The target was a calcineurin-like phosphoesterase domain-containing protein from Coriobacteriales, possibly just one domain of it.

Target sequence: MSVWVTGDVHGSIDIGKLSGRRWPEGKGLTRDDLLVVCGDFGMPWDGSNEERYWLDWLAGRPWTTLFVDGNHECFPYLADLPVTERWGGRVQVYPEWPSIVHLMRGEVYQLGDLRVFAMGGASSHDKEWRVEGWSWFPEELPSFEELERGEKNLDAVGWDVDLVVSHCCSSRMLPAALGAAGVGGGREGRDRLNEWFDALEDRLSYRQWYFGHYHADERLDERHCLIYRDIVRVG

The site combined a basic patch (Lys17, Arg21, Arg22), an aromatic helix face (Tyr53, Trp54, Trp57), the stretch from Ser12 to Asp14 with Arg229 nearby, and a region around Trp129 and His215. The 72-residue minibinder met it mainly through its first helix, the flanking loops and its third strand.

Starting binder sequence: RLYRLDADVIRLRTGERFPFRFYFSSDGSGDPDDIPDFIFDAFDTVRAFLAERFPGFDIDNFRFFYSLEEER

Co-folded model of the target and the binder:
Amino acid sequence: MSVWVTGDVHGSIDIGKLSGRRWPEGKGLTRDDLLVVCGDFGMPWDGSNEERYWLDWLAGRPWTTLFVDGNHECFPYLADLPVTERWGGRVQVYPEWPSIVHLMRGEVYQLGDLRVFAMGGASSHDKEWRVEGWSWFPEELPSFEELERGEKNLDAVGWDVDLVVSHCCSSRMLPAALGAAGVGGGREGRDRLNEWFDALEDRLSYRQWYFGHYHADERLDERHCLIYRDIVRVG
Amino acid sequence: RLYRLDADVIRLRTGERFPFRFYFSSDGSGDPDDIPDFIFDAFDTVRAFLAERFPGFDIDNFRFFYSLEEER
């Protein structure tokens, strides 16, 4: 069993990074091998034939695709998915594409030899240009209940994990992430998830933290990696 | 075979629409990666165009619609 991470997929926009030509290691994988998308999976959204093509194509790949949610997901679709348990935590399996699995917010999973804490969500910095209920949803940020659940699950494992997977990062990492992305600081405001992640930085023992959202590939320090198009083996 | 990709990219801030058209020849091998690779390359070209036109470009500020048709 191997565990891989990658960043934003954005539905059809970036999913082609997973082709056998672009990621030849994927050809030798099986359903026991896991690819974790660090948010903004972005499918399904509108039910178009194009989305169905990509979901069918992804489901036809030999590995299992896991994702934490980003700020650009169809939250009504995710809300209607049945909750079950895999890898020691709550998941939602796509009914039509059973090899595609949502990792729910605040869960601790055992993925191969890795203990993984997953926390999806992020603020949209452009929501004044979006339509609520279609291209933007208030559910993009975790509720206090979801954050509290994360704390309870971390209590159960002694606040010690191998890997953190999130979409956005802590407020402390934000200047480095924006610098790597080349967009400069100051446009992203701090929100309760960024601040909650600051508290996590203080309390949680972890070896690596992977996150997406900022659309660049860069190791920011010995424990933090911003990921987008790269596909990295972590286990 | 010859494929045509027609894409409409909408800037969410303004509603401004950017049409693109790309062509792709496949050798007919049926490789399941041919279409994904073509679309990825086409969208890379779109991203480069938008990034040059809009300082501080962020893919999240755009919505992509497309269709792919075989010409023959």

All structures and binding outcomes here came from a prediction model, and none was measured. Every mutation was in the binder.

## Variant 1

Helix residues Asp44 and Arg47 were changed to Glu and Lys, respectively. Asp44 had formed a salt bridge with the target's Arg229, while Arg47 had bridged to its Asp14 and hydrogen-bonded to its Ile13 backbone.

With both in place, predicted binding rose, and this became the running best. Both salt bridges survived, and Lys47 traded the backbone hydrogen bond for one to the target's Tyr228. The new side chains may have fitted these alternating charges better, though each still lay near a like charge.

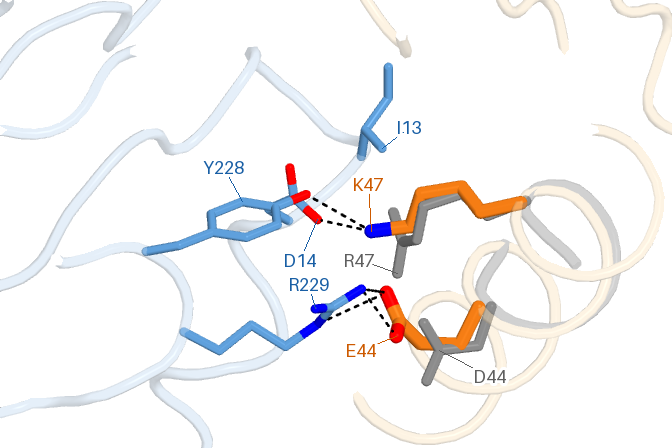
Asp44 to Glu and Arg47 to Lys (old side chains gray, new orange), with target Ile13, Asp14, Tyr228 and Arg229 in blue. Only one of the repeated predictions is pictured each time, with dashes for its possible hydrogen bonds; the text follows the consensus of the predictions, so the two can differ.

## Variant 2

Two loop mutations followed, Arg13 to Ala and Asn61 to His. Arg13 had rested against the target's Trp129, and Asn61 had grazed its Asp126.

Predicted affinity turned out about the same, and neither was kept. Both new residues touched Trp129, suggesting that this contact did not require a long, charged side chain at binder position 13.

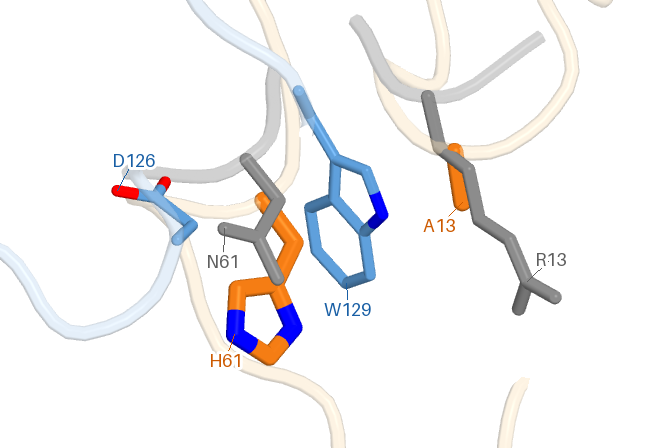
Arg13 to Ala and Asn61 to His, with target Asp126 and Trp129.

## Variant 3

Phe40 to Tyr, in the helix, accompanied Phe64 to Trp, in the third strand. Phe40 had lain against the target's Asp14, Gly16, Lys17 and Arg22, and Phe64 against its Ile13.

This sequence was predicted to bind about as tightly, so the running best stood. Both larger rings kept the same partners, and apparently the extra bulk added little.

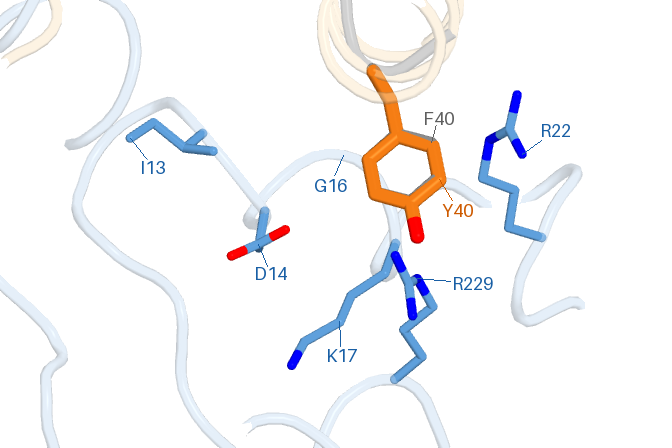
Phe40 to Tyr, with target Asp14, Gly16, Lys17 and Arg22.

## Variant 4

Asp37 to Asn and Phe43 to Met both altered the helix. Asp37 had formed salt bridges with the target's Arg21 and Arg22 and a hydrogen bond with its Ser19. Phe43 had covered the target's Ser12 and Ile13.

Per the model, binding moved downward, and the pair was dropped. Asn37 kept the hydrogen bond but lost the bridges, while Met43 touched only Ile13. Either the missing charge or the missing ring could have been responsible.

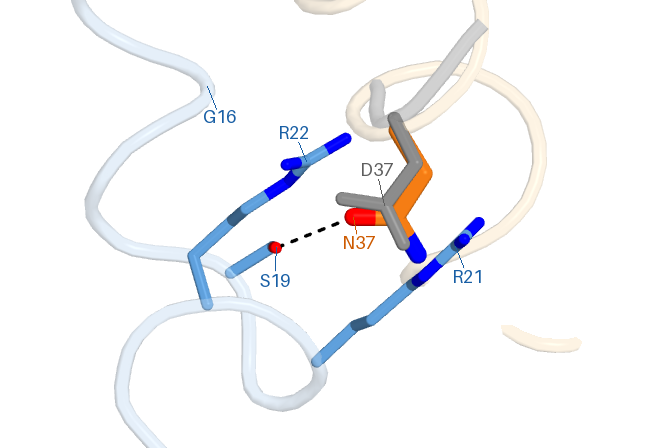
Asp37 to Asn, with target Ser19, Arg21 and Arg22.

## Variant 5

Next came Ile39 to Ala and Lys47 to Leu, both helical. Ile39 had leaned on the target's Trp54, and Lys47 had engaged its Asp14 and Tyr228.

The swap left a far weaker predicted binder and was discarded. The model could not place it reliably, so no contacts could be read. Plausibly, alanine was too short to cover the tryptophan, or leucine was a poor match for polar partners.

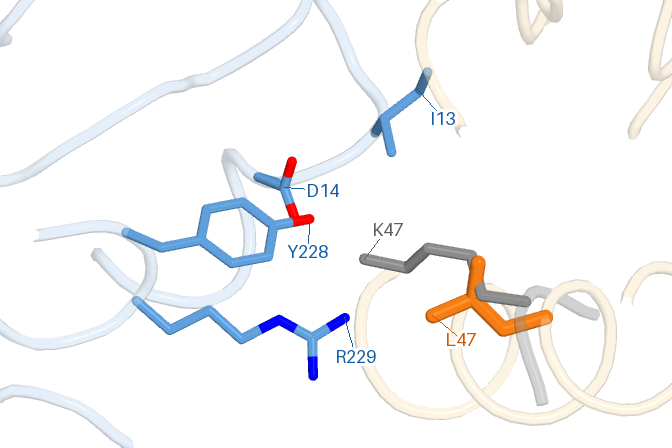
Lys47 to Leu, with target Asp14, Tyr228 and Arg229.

## Variant 6

Glu44 to Ala was paired with Asn61 to His. Glu44 had held the salt bridge to the target's Arg229, whereas Asn61 had only brushed its Asp126.

In the model, the binder appeared to bind less tightly, and the running best stayed. Ala44 made no lasting contact, while His61 reached the target's His125, Asp126 and Trp129. Since His61 had been tolerated in variant 2, the lost bridge was the likelier cause.

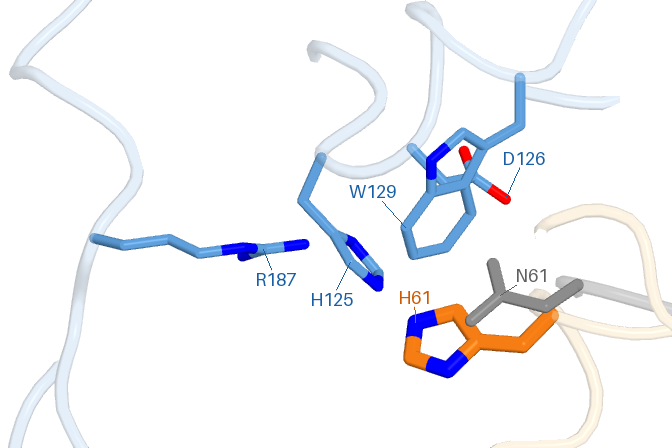
Asn61 to His, with target His125, Asp126 and Trp129.

## Variant 7

The helix received Pro36 to Leu and Phe40 to Lys. Pro36 had nestled against the target's Trp54 and Trp57, and Phe40 against a surface including its Lys17 and Arg22.

With these in place, predicted binding fell sharply, and both were rejected. No dependable bound structure emerged. Lysine may have been repelled by the basic patch, and leucine may have fitted the tryptophans less well than proline's compact ring.

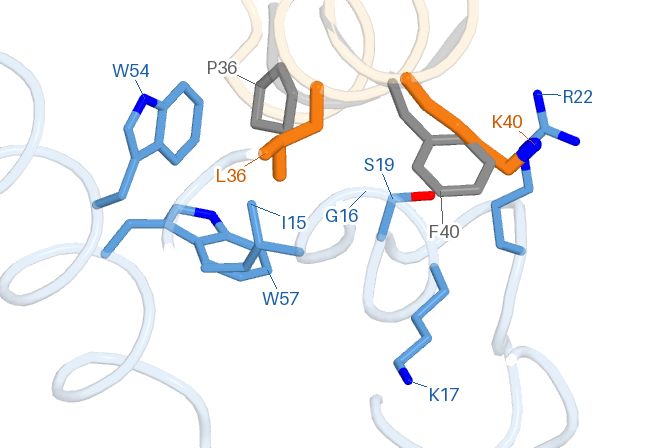
Pro36 to Leu and Phe40 to Lys, with target Lys17, Arg22, Trp54 and Trp57.

## Variant 8

Ile59 to Val joined Asn61 to His in the same loop. Ile59 had touched the target's Ile13 and His215, while Asn61 had skimmed its Asp126.

Computed affinity turned out higher, making this the running best. Val59 kept both partners, and His61 lay against the target's Asp126 and Trp129. Earlier variants carrying His61 had brought no gain, so the smaller valine may have helped the loop settle, alone or together with histidine.

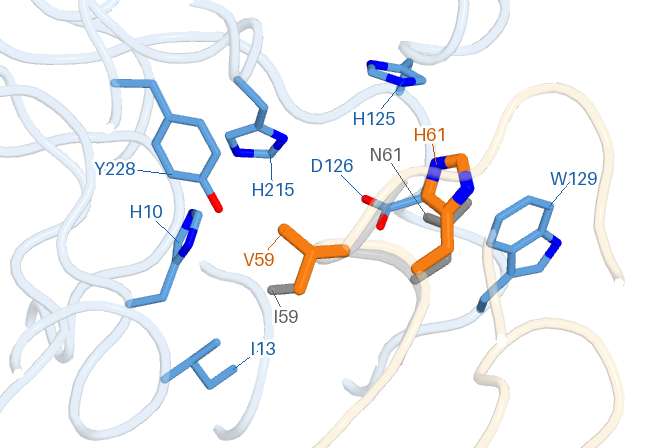
Ile59 to Val and Asn61 to His, with target Ile13, Asp126, Trp129 and His215.

## Variant 9

Leu12 to Arg and Val59 to Met changed two loops. Leu12 had contacted the target's Arg130, and Val59 its Ile13 and His215.

This sequence was modelled as binding more loosely and was set aside. Arg12 put a positive charge beside Arg130. Met59 additionally reached the target's His10, but the binder's Asp60 lost its hydrogen bonds to His10 and the Arg130 backbone. Repulsion, crowding or both could explain the decline.

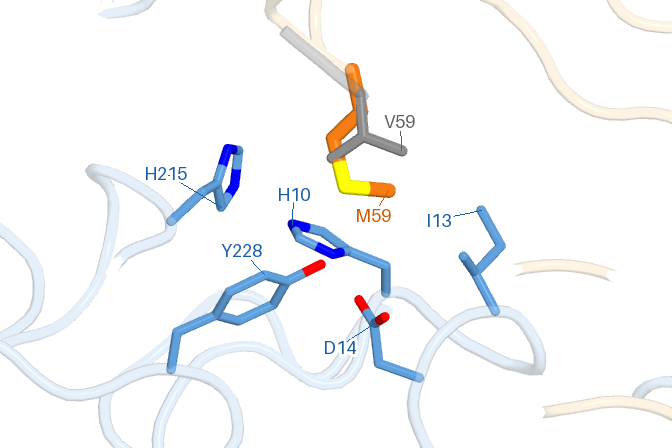
Val59 to Met, with target His10, Ile13 and His215.

## Variant 10

Arg13 to Ala returned, now with Asp37 to Ala. Arg13 had touched the target's Trp129, and Asp37 had bonded to its Ser19, Arg21 and Arg22.

Predicted binding moved neither clearly up nor down, and the running best was retained. Ala13 still met Trp129, and Ala37 merely touched Arg21, while the binder's Asp33 gained a salt bridge to the target's Arg61. Asp37's bridges thus looked dispensable, shifting suspicion in variant 4 toward the loss of Phe43.

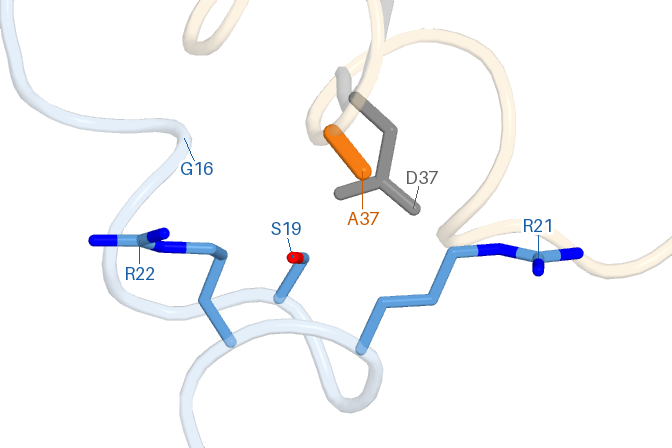
Asp37 to Ala, with target Ser19, Arg21 and Arg22.

## Variant 11

The helix took Asp34 to Ser and Phe43 to Asn. Asp34 had paired with the target's Arg21, and Phe43 had covered its Ser12 and Ile13.

The result was a weaker predicted binder, which was not kept. Ser34 had no stable partner, while Asn43 hydrogen-bonded to the backbone of Ser12 and Ile13. Those bonds apparently could not offset the loss of the ring, the salt bridge or both.

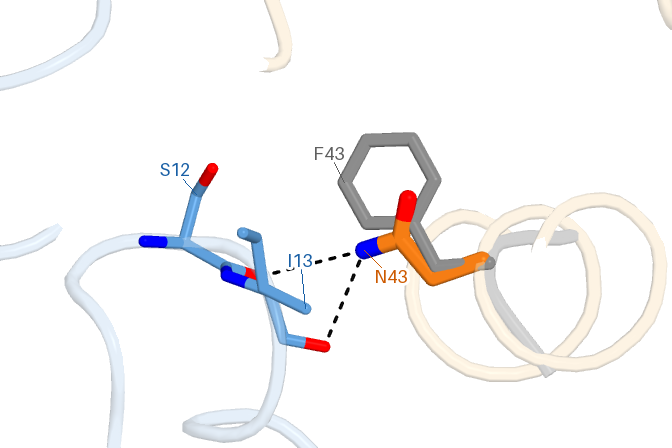
Phe43 to Asn, with target Ser12 and Ile13.

## Variant 12

Pro32 to Tyr, just before the helix, came with Arg63 to Thr in the third strand. Pro32's backbone had hydrogen-bonded to the target's Trp57, while Arg63 had no consistent contact.

The binder appeared to bind less tightly in the prediction, so neither was adopted. Tyr32 only grazed the target's Tyr53 and Trp57, and Thr63 remained unengaged. The binder's Asp31 and Asp34 lost their bridges to the target's Arg21, hinting that proline had held this loop in shape.

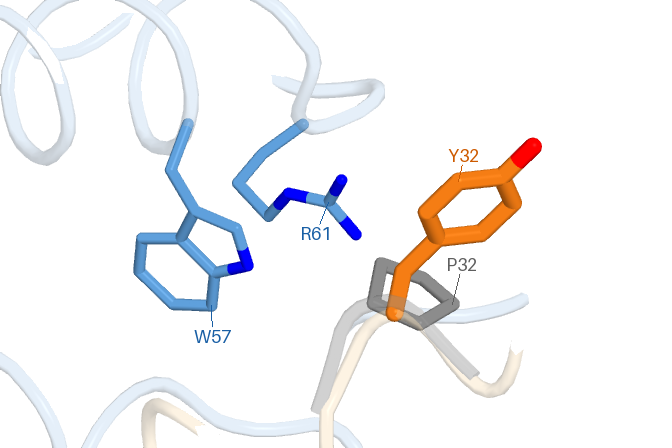
Pro32 to Tyr, with target Trp57 and Arg61.

## Variant 13

Phe43 to Glu and Glu44 to Asp altered adjacent helix positions. Phe43 had rested on the target's Ser12 and Ile13, and Glu44 had bridged to its Arg229.

With both in place, modelled binding fell steeply, and the running best held. Glu43 made little contact, and Asp44 switched to the target's Arg22. The starting design had accommodated Asp44, so replacing a hydrophobic ring with a charge beside Ile13 was probably the larger problem.

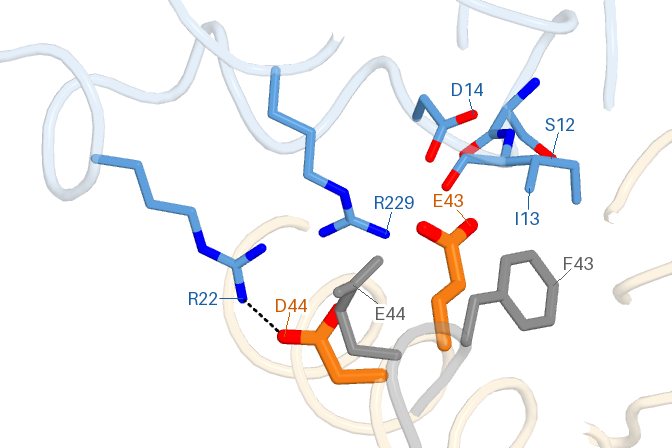
Phe43 to Glu and Glu44 to Asp, with target Ser12, Ile13, Arg22 and Arg229.

## Variant 14

Ile35 to Trp, in the helix, was combined with His61 to Phe, in a loop. Ile35 had met the target's Tyr53, and His61 its Asp126 and Trp129.

Predicted affinity turned out much lower, and both were discarded. The new rings kept the same partners, but the binder's Asp31 and Asp34 lost their bridges to the target's Arg21. Tryptophan's bulk may have displaced the start of the helix, though the contacts did not fully explain so large a drop.

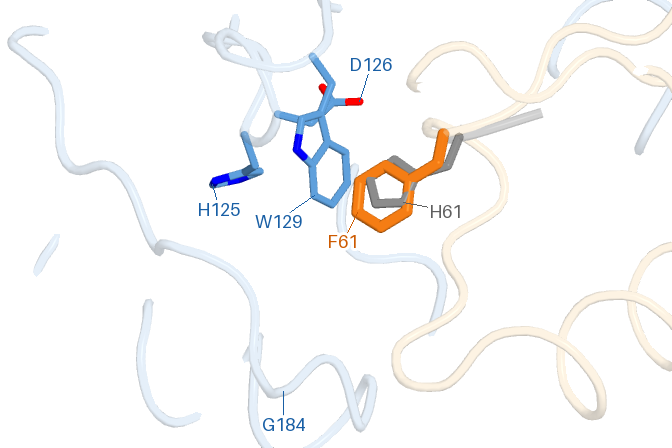
His61 to Phe, with target Asp126 and Trp129.

## Variant 15

Asp41 to Asn, in the helix, accompanied His61 to Asn. Asp41 had formed a salt bridge with the target's Arg22, and His61 had lain against its Asp126 and Trp129.

This sequence was predicted to bind about equally well and was not carried forward. Asn41 hydrogen-bonded to Arg22, while Asn61 hydrogen-bonded to the target's His125 and Asp126 and touched its Trp129. Neutral polar groups seemed sufficient at both positions, again pointing tentatively to Val59 in variant 8.

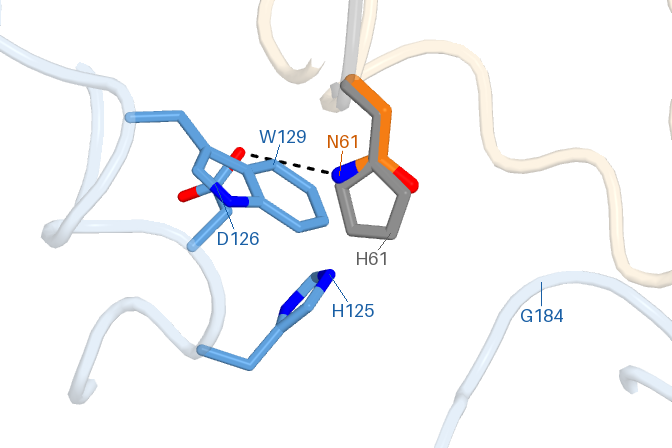
His61 to Asn, with target His125, Asp126 and Trp129.

## What the predictions favored

The overall best was variant 8, carrying Asp44 to Glu, Arg47 to Lys, Ile59 to Val and Asn61 to His. Its interface was confidently modelled, and its predicted binding was far better than the starting design's.

Final binder sequence: RLYRLDADVIRLRTGERFPFRFYFSSDGSGDPDDIPDFIFDAFETVKAFLAERFPGFDVDHFRFFYSLEEER

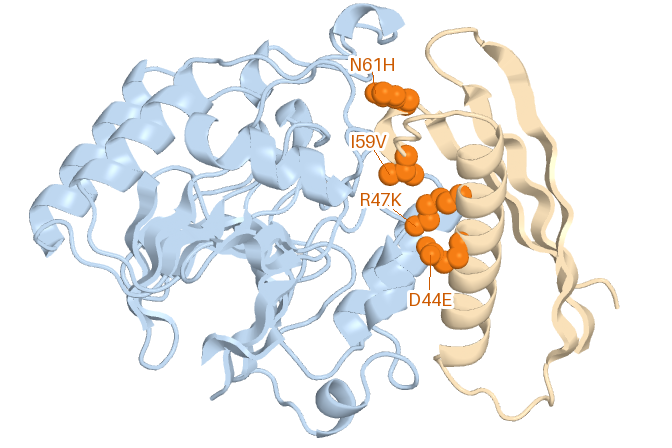
The final complex, with the target pale blue, the binder pale orange and the side chains differing from the start as orange spheres.

Because mutations came in pairs, individual preferences remained inferences. The predictions favored a helix with a nonpolar core of contacts: Ile35, Pro36 and Ile39 against the target's aromatic face, an aromatic ring at position 40 beside its basic patch, and Phe43 over its Ile13. They also favored Glu44 and Lys47 opposite the target's Arg229 and Asp14, Pro32 before the helix, and a compact valine at position 59 near the target's His215. Binder position 61 accepted His or Asn, and the charges at 13, 37 and 41 seemed optional.

The changes to avoid, on these predictions, were replacing Phe43, especially with an acid, removing the charges at 44 or 47, shrinking Ile39, adding bulk at 32, 35, 36 or 59, and placing positive side chains at 12 or 40, beside the target's arginines.